A phenylalanine on a strand of the target is the residue to look at first: four side chains of the starting binder gather on it, all of them nonpolar. Around it the surface turns charged, with acids along a neighboring strand and a mix of lysine and acids on a helix. The target is a polyketide cyclase / dehydrase and lipid transport protein from Pedococcus, and the binder is a minibinder of 85 residues. Every structure and every binding result described here comes from computation; nothing has been measured at the bench.

Target sequence: MRNTGLVRDRRIDIVDETFIRARPEVVRATFDDRTWTSQVWPHLAAAVQRDRGVKGVRWAVTGQVMGEMEVWLEPFRDGVVVHHYVRGTRGPHAPRDVAIRHTLRWKKAVHALKDRLEGGAGGPSPDGAGGPSPGDAGGPSPGGAGGPSPGGAAL
Starting binder sequence: MLRGIRLRIIIRLKPGIFIRRVKVSFDDRHGLVLVRVRLRDEDGEEDDVLIVIDLTNLNDPQVAIFAPGGPFDTDDVEVDVYVLN

Predicted starting complex, target first:
């Protein structure tokens, strides 16, 4: 069917993983900071769909992406792997490269968070609200399923 | 930290499980390689597995596997890592 190609052009499927050497509760608190979240996701209206406490949070999102967004915190050694998932469709007026823009904004923000939380052995380095600068481009990873598993690491 | 390190990563899957995509990222500060693998089974179910390779000791690489709570678990994936330096 010819119209199925247009539906594929609108699909959003973002997955990212970042390790942060910090306590899970400290990382988790970042996502309650409205200054941080509004800077990272300026084109989304996000409503909490499920709050899993220290394990993370899932939002229903509207705006440039219509669907679901999640941060999942998976403990690993002396830190956490921060999983980020976005799944849905491109909003009606969003740029064609919204997935790339979202991924770059997320990567910049989460790496800045990592630097802040890891930069002082007893405390973070002050660098403001920590939101990313807009403008960098890159390709999103095609991703799979939503919510991460809290499954055990095999070593 | 991770520059100049050559790795052979061997991912073995149970029969009927196939790799659809692999994405690699690095945490140079902590010596980690994160390998996200999208798997598909014969029923068409897909999900991602994350492999974390800890290279802080190059003589003894450590591997952790994170599986979703869905169709795949850590028993479906075996990973061997060889440092080729």
């Amino acid at each position: 069917m010819r119209n199925t190609g247009l539906v594929r052009d609108r699909r959003i499927d973002i997955v990212d993983e970042t390790f942060i050497r910090a306590r899970p509760e400290v990382v988790r608190a970042t996502f309650d900071d409205r200054t941080w979240t509004s800077q990272v996701w300026p084109h989304l209206a996000a409503a909490v769909q499920r709050d899993r406490g220290v394990k993370g949070v899932r939002w229903a999102v509207t705006g440039q992406v219509m669907g679901e967004m999640e941060v999942w915190l998976e403990p690993f050694r002396d830190g956490v792997v921060v999983h980020h998932y976005v799944r849905g469709t491109r909003g009606p007026h969003a740029p064609r490269d919204v997935a790339i823009r979202h991924t770059l904004r997320w990567k910049k923000a989460v790496h800045a968070l990592k630097d802040r939380l890891e930069g002082g052995a007893g405390g973070p380095s002050p660098d403001g609200a920590g939101g990313p600068s807009p403008g960098d481009a890159g390709g999103p990873s095609p991703g799979g399923a939503g919510g991460p598993s809290p499954g055990g690491a095999a070593l | 930290m991770l520059r100049g390190i050559r790795l052979r990563i061997i991912i073995r899957l149970k029969p009927g499980i196939f790799i659809r995509r692999v994405k690699v990222s690095f945490d140079d500060r902590h010596g980690l390689v994160l390998v996200r693998v999208r798997l598909r089974d014969e029923d068409g179910e897909e999900d991602d597995v994350l492999i974390v390779i800890d290279l802080t000791n190059l003589n003894d690489p450590q591997v952790a596997i994170f599986a979703p709570g869905g169709p795949f678990d850590t028993d479906d994936v075996e990973v061997d890592v060889y440092v080729l330096n």

That phenylalanine is F76 of the target, and L32, V52, A64 and F66 of the binder pack on it. L32 also reaches the target's F19. On binder strand 3, every second residue from L32 to R38 meets the target: L34 packs on E17, R36 packs on V15 and E17 and forms a salt bridge with E17, and R38 pairs with D13. L50 on strand 4 adds a contact with E17, and D54 forms a salt bridge with R77. At the helix, D27 pairs with K114, R29 pairs with D115 and E118, and H30 packs on F19, R21 and E118 while hydrogen-bonding to R21 and E118.

The first step makes two mutations on strand 3, L32R and R36L. L32 packs on the target's F19 and F76; R36 packs on V15 and E17 and holds the salt bridge with E17. Bearing these mutations, the binder is predicted to bind the target far less strongly, so the working design stays as it is. The model finds no docked arrangement it can trust, so there are no new contacts to read. A likely reason is that each spot receives the wrong character: a charge against two aromatic rings, and a neutral side chain opposite an acid.

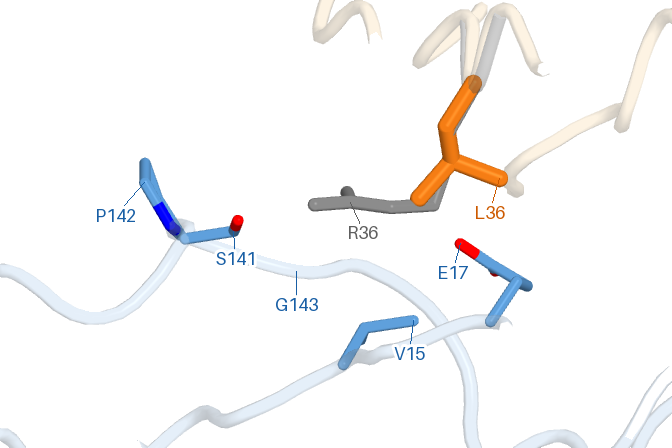
Close-up of R36L near target residues V15 and E17, with the old side chain gray, the new one orange and the target's residues blue. These views use one predicted model apiece and draw its polar contacts as dashes; a bond that most other predictions lack is treated as absent in the text.

Next come D27M and L34N. D27, on binder strand 2, forms a salt bridge with the target's K114, and L34 packs on E17. Regarding the target, the D27M/L34N variant is predicted to be a far worse binder than the working design, and neither mutation is kept. Again the docking is too uncertain to give contacts. Methionine carries no charge to pair with K114, which probably contributes, though the two mutations cannot be separated.

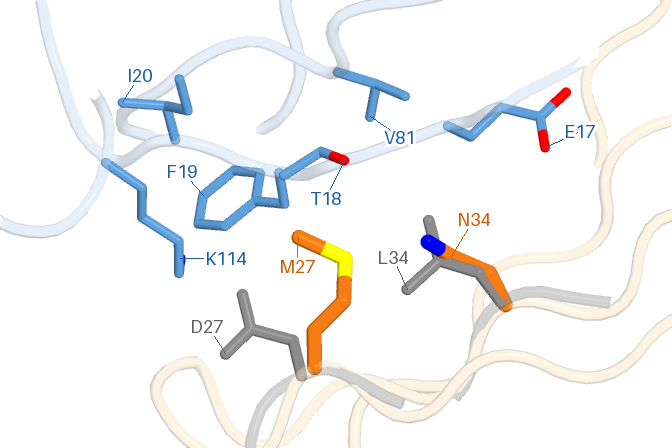
Close-up of D27M and L34N, with target residues E17, F19 and K114 among those drawn.

The following step pairs D48F on strand 4 with P68D in a loop. D48 only grazes the target's V15, and P68 has no lasting contact with the target. In the event of D48F and P68D, affinity for the target will probably decrease, by a clear but not drastic margin, and the working design stands. F48 now packs on Y85, D68 packs on W72, and the binder shifts on the surface. Both residues touch more than their predecessors did, so the contacts do not explain the loss.

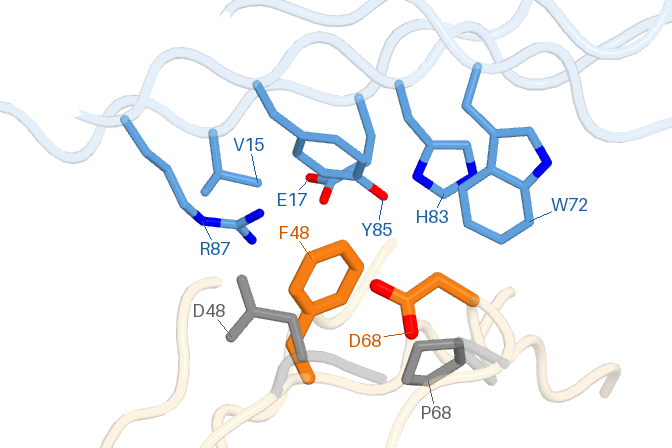
Close-up of D48F and P68D, with target residues W72 and Y85 among those drawn.

D27Y and H30W come next, both close to the target's helix. D27 pairs with K114; H30, in the neighboring loop, packs on F19, R21 and E118 and hydrogen-bonds to R21 and E118. Bearing these two mutations, the binder is predicted to bind the target much less strongly, and D27 and H30 are retained. No reliable placement emerges. Large, neutral aromatic side chains probably suit this charged corner poorly, though either mutation could be the main cause.

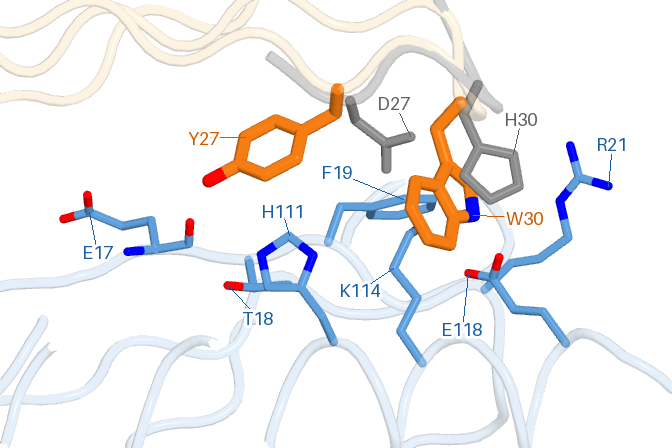
Close-up of H30W and D27Y, with target residues F19, R21, K114 and E118 among those drawn.

On strand 5, the step is A64Y with I65T. A64 packs on F76, while I65 has no steady contact with the target. Regarding the target, the A64Y/I65T variant is predicted to be a far worse binder than the working design, which therefore goes forward unaltered. Y64 still packs on F76 and adds a hydrogen bond to R77, and elsewhere the binder's K23 gains one to the backbone of V15. The losses must lie outside this list. One possibility is size: tyrosine is much larger than alanine, and the binder shifts its position.

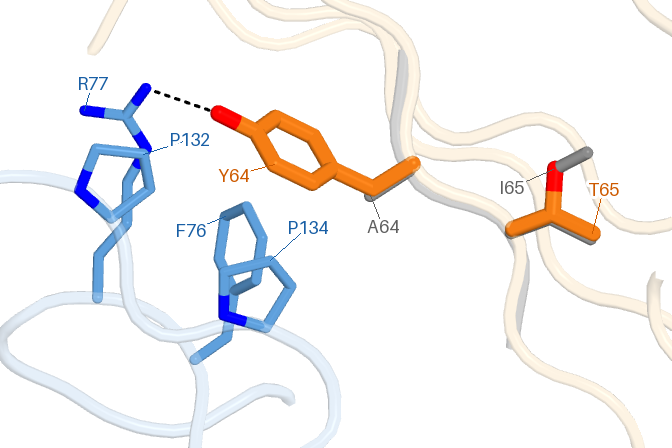
Close-up of A64Y and I65T beside target residues F76 and R77.

F66H and P68N are tried together. F66, on strand 5, packs on the target's E74 and F76; P68 lacks a steady partner. In the event of F66H and P68N, affinity for the target will probably decrease, and by a large amount, so both original residues remain. The model cannot settle the complex. Histidine is smaller and more polar than phenylalanine, so it probably makes a poorer partner for F76.

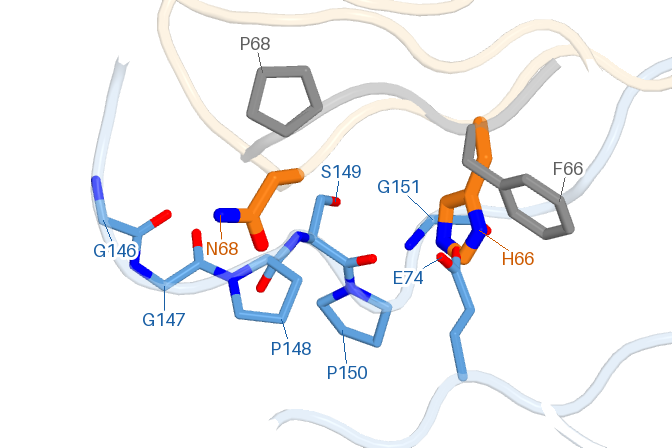
Close-up of F66H and P68N, with target residues E74 and P148 among those drawn.

D27E, joined by I65M, lengthens the acid while preserving its charge. D27 has its salt bridge with K114, and I65 still touches nothing steadily. Bearing D27E and I65M, the binder is predicted to bind the target far less strongly; neither mutation is adopted. E27 keeps the salt bridge, packs on F19 and hydrogen-bonds to that residue's backbone, but the binder moves and H30 no longer packs on E118. M65 finds no contact. A negative charge at position 27 is evidently not sufficient in this pairing, and the contacts do not say why.

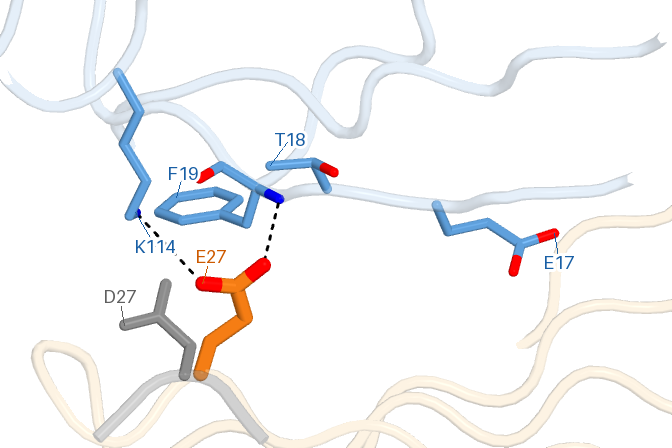
Close-up of D27E beside target residues F19 and K114.

The next step combines R36Q with V63I. R36 packs on V15 and E17 and forms its salt bridge with E17; V63, on strand 5, has no steady target contact. Regarding the target, the R36Q/V63I variant is predicted to be a worse binder than the working design, by a plain margin, and the working design is unchanged. Q36 still packs on V15 and E17, but the salt bridge is gone. I63 contacts nothing, and after a shift L50 gains packing on V81. The missing positive charge opposite E17 is the likeliest reason, with V63I as a possible contributor.

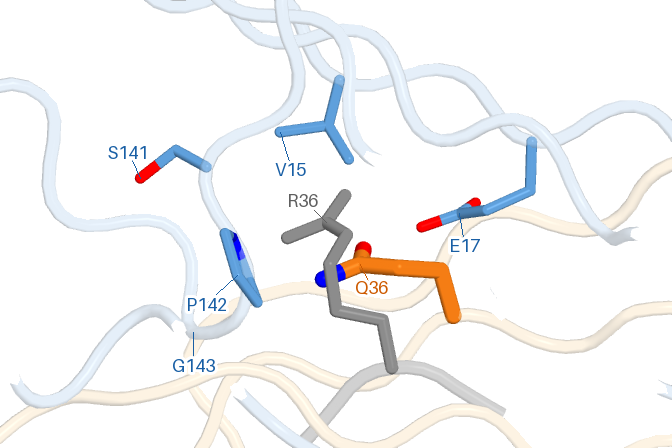
Close-up of R36Q beside target residues V15 and E17.

R36Y and F66M follow. R36 has the same contacts with V15 and E17, and F66 packs on E74 and F76. In the event of R36Y and F66M, affinity for the target will probably decrease sharply, and R36 and F66 stay. The predicted complex is too uncertain to interpret residue by residue. Tyrosine, like leucine and glutamine before it, cannot supply the positive charge that faces E17, which may be part of the answer; F66M may matter just as much.

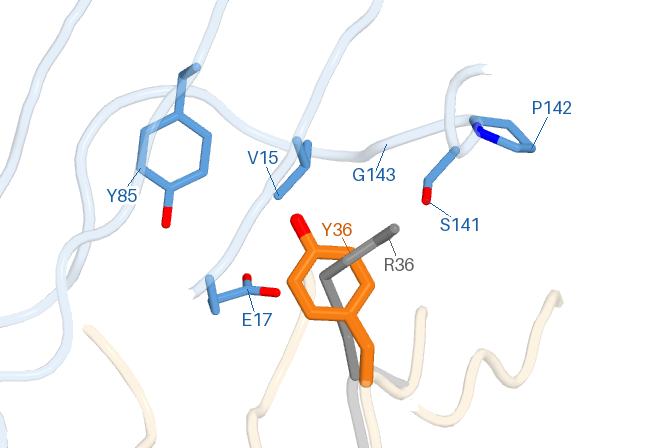
Close-up of R36Y, with target residues V15, E17 and Y85 among those drawn.

R8L and P71K are placed away from the contacts described so far. R8 is on strand 1 and P71 is in a loop, and neither steadily touches the target. Bearing these mutations, the binder is predicted to bind the target more strongly, by a plain margin, and both are carried into the working design. L8 and K71 make no steady contact either, although the binder settles into a slightly different position. The contacts do not explain the gain, nor can it be assigned to one mutation.

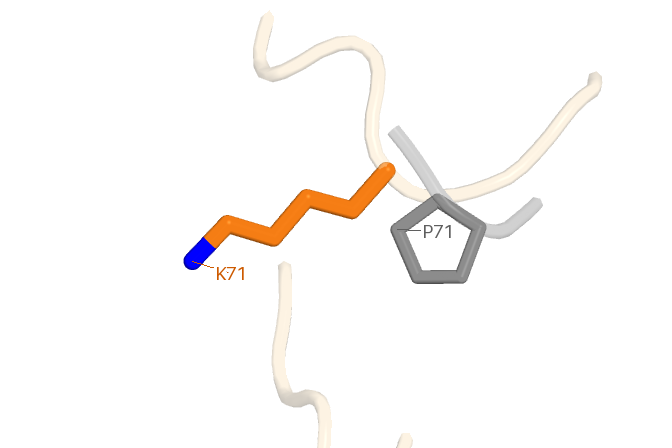
Close-up of P71K, with no target residue close enough to be drawn.

From this updated design, the next step makes L32Y and D54Y. L32 packs on F19 and F76; D54, on strand 4, packs on R77 and forms a salt bridge with it. Regarding the target, the L32Y/D54Y variant is predicted to be a far worse binder than the working design, so L32 and D54 are kept. No dependable docked structure results. Tyrosine at position 54 lacks the negative charge that pairs with R77, a probable but unisolated cause.

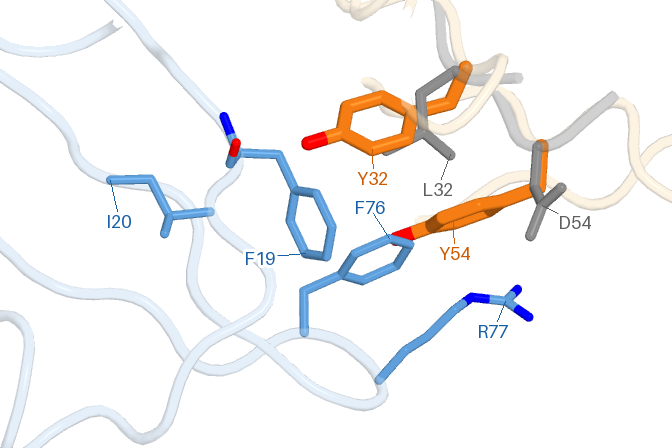
Close-up of D54Y and L32Y beside target residues F19, F76 and R77.

H30F and R38Q are next. In the working design H30 packs on F19, R21 and E118 and hydrogen-bonds to R21, K114 and E118. R38 forms a salt bridge with D13, though it also lies near the like-charged R11 of the target. In the event of H30F and R38Q, affinity for the target will probably decrease by a wide margin, and the working design does not change. The model gives no trustworthy pose. Phenylalanine's side chain cannot make hydrogen bonds, a plausible cost among so many polar partners, but R38Q also removes a charge.

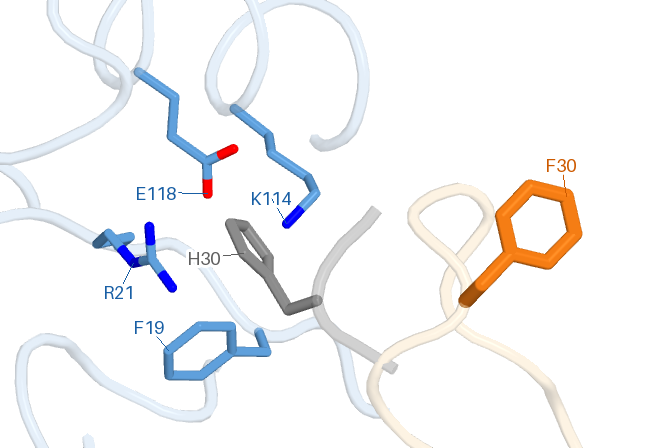
Close-up of H30F beside target residues F19, R21, K114 and E118.

The following step changes D48 to glycine and Q62, on strand 5, to tyrosine: D48G and Q62Y. D48 brushes V15, and Q62 has only a marginal contact with R77. Bearing D48G and Q62Y, the binder is predicted to bind the target far less strongly, and both are dropped. Y62 packs on F76 and R77, while G48 touches nothing. The binder also shifts, and R36 loses a hydrogen bond to the backbone of V15. That lost bond may contribute, but it seems a small explanation for so large a fall.

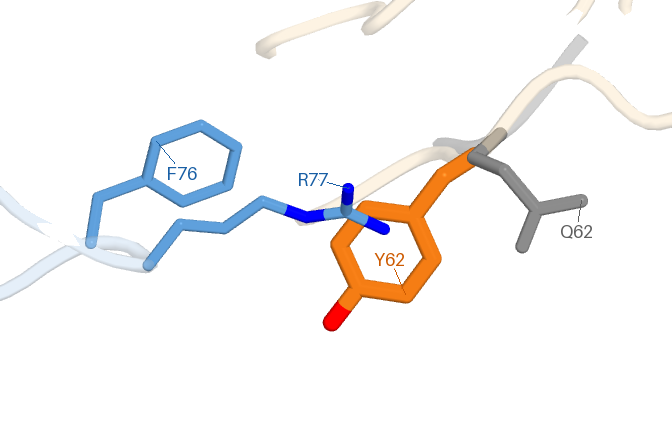
Close-up of Q62Y beside target residues F76 and R77.

D48E and P68L are tested together. D48 still barely meets V15, while P68 now packs on the target's W72. Regarding the target, the D48E/P68L variant is predicted to be a far worse binder than the working design, which is left intact. The complex cannot be placed with confidence. D48E preserves the charge and leucine is nonpolar like proline, so simple chemistry offers no clear reason.

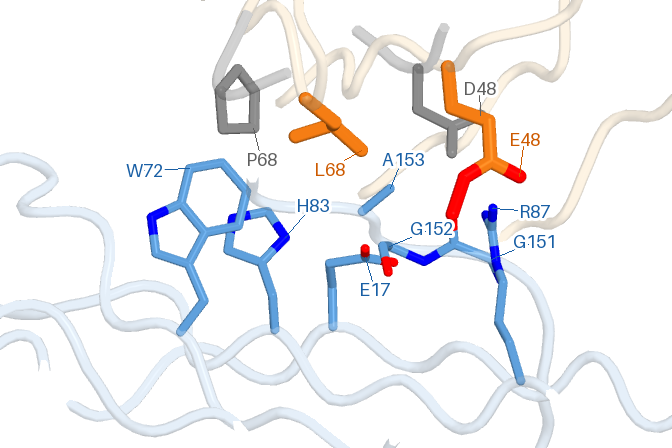
Close-up of P68L and D48E, with target residues E17 and W72 among those drawn.

L32F is a milder change at the F76 contact, and it comes with P68A. L32 packs on F19 and F76, and P68 on W72. In the event of L32F and P68A, affinity for the target will probably decrease, plainly rather than drastically, so neither is carried on. F32 still packs on both phenylalanines. A68 forms a backbone-to-backbone hydrogen bond with G152 of the target, D48 gains packing on P148, and R36 loses its hydrogen bond to the backbone of V15. That last loss, or the lost packing of P68 on W72, may outweigh the gains.

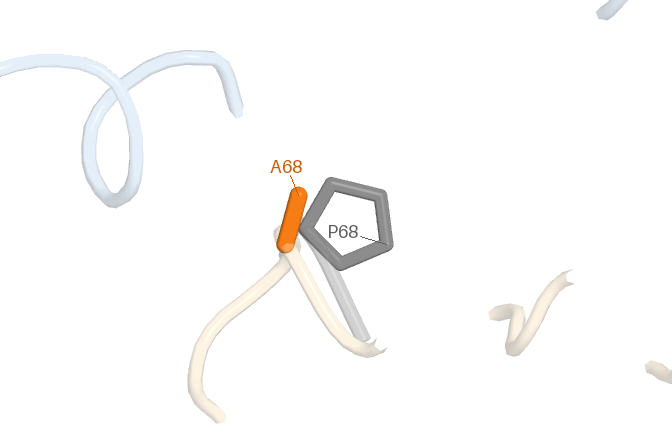
Close-up of P68A, with no target residue close enough to be drawn.

R38K and F66E are introduced next. R38 pairs with D13 and sits near R11; F66 packs on E74 and F76. Bearing R38K and F66E, the binder is predicted to bind the target much less strongly, and R38 and F66 stay in place. The docking is again unresolved. Glutamate puts a negative charge where a nonpolar ring had packed beside the target's own acid, E74, so repulsion is a reasonable suspect. Lysine at least keeps the positive charge of R38.

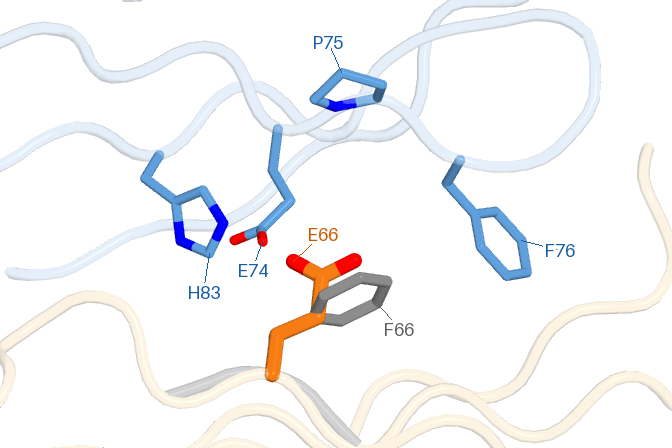
Close-up of F66E beside target residues E74 and F76.

The next step makes H30N and D48N. H30 packs on F19, R21 and E118 and hydrogen-bonds to R21, K114 and E118, whereas D48 merely brushes V15. Regarding the target, the H30N/D48N variant is predicted to be a better binder than the working design, by a plain margin, and both mutations are adopted. N30 packs on F19 and R21, hydrogen-bonds to E118, and makes a backbone hydrogen bond to R77. N48 still only brushes V15. The binder shifts: L50 gives up a contact with H83, D54 no longer packs on R77, and D27 comes near the like-charged E118. Asparagine's small, polar side chain plausibly suits the loop, but D48N shares any credit.

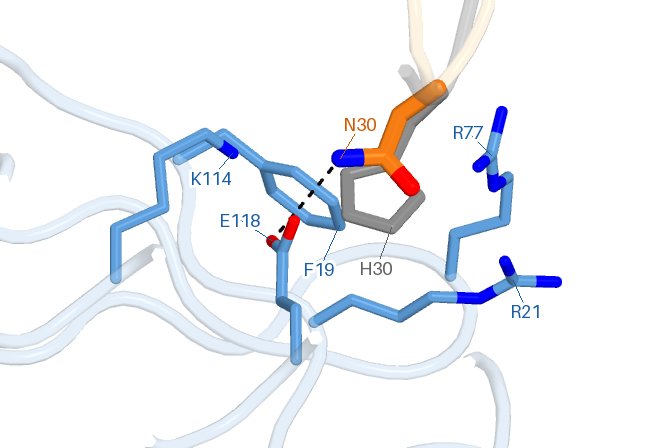
Close-up of H30N beside target residues F19, R21, R77, K114 and E118.

This last variant is the best design of the run. It carries R8L, H30N, D48N and P71K, and it is predicted to bind far better than the starting binder, through an interface the model places with confidence.

Final binder sequence: MLRGIRLLIIIRLKPGIFIRRVKVSFDDRNGLVLVRVRLRDEDGEEDNVLIVIDLTNLNDPQVAIFAPGGKFDTDDVEVDVYVLN

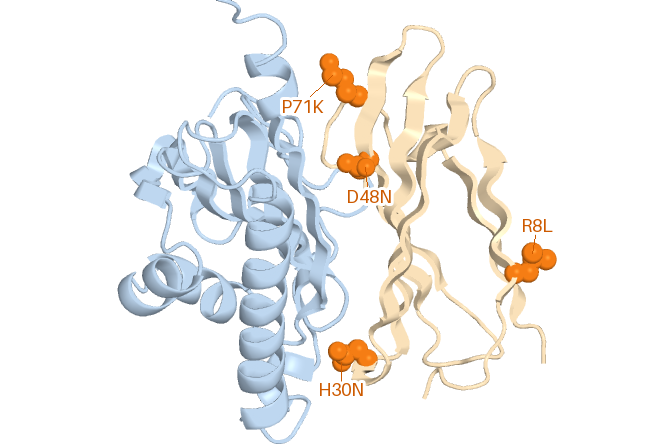
The whole final complex, with the target pale blue, the binder pale orange and the side chains that differ from the start shown as orange spheres.

What this target seems to want, going by the predictions, is a nonpolar center with matched charges around it. F76 and F19 favor nonpolar partners. At position 32 leucine is preferred: arginine and tyrosine come with large predicted losses, phenylalanine with a smaller one. F66 is best left as phenylalanine, since histidine, methionine and glutamate all appear in much weaker variants. A64 is best kept small, on the evidence of one paired trial. V52 completes this patch but is never varied.

Around the center, E17 calls for a positive charge, and arginine at position 36 supplies it; leucine, tyrosine and glutamine all accompany losses, the smallest with glutamine. L34 and L50 also pack on E17, and L34N appears only in a failing pair. D54 answers R77, and D27 answers K114. At position 27 even glutamate falls short alongside I65M, so aspartate itself is the safer choice. R38 faces D13 and is best kept, although both of its replacements are tested with other disruptive mutations. R29, paired with D115 and E118, is untested.

Position 30 favors a compact polar residue over a large aromatic one, with asparagine in the best design. At position 48 asparagine is likewise the only replacement found in an improved variant, while phenylalanine, glycine and glutamate are not. Changes to P68 never accompany a gain, so proline is the cautious choice. The clearest things to avoid are charge at the F76 patch and neutral side chains opposite E17, R77 or K114. New contacts alone are a poor guide, since several variants gain them and are still predicted to bind worse. R8L and P71K make the complementary point: residues that never touch the target can accompany a predicted gain. Because every step changes two residues at once, these preferences are best read as leads to test one mutation at a time.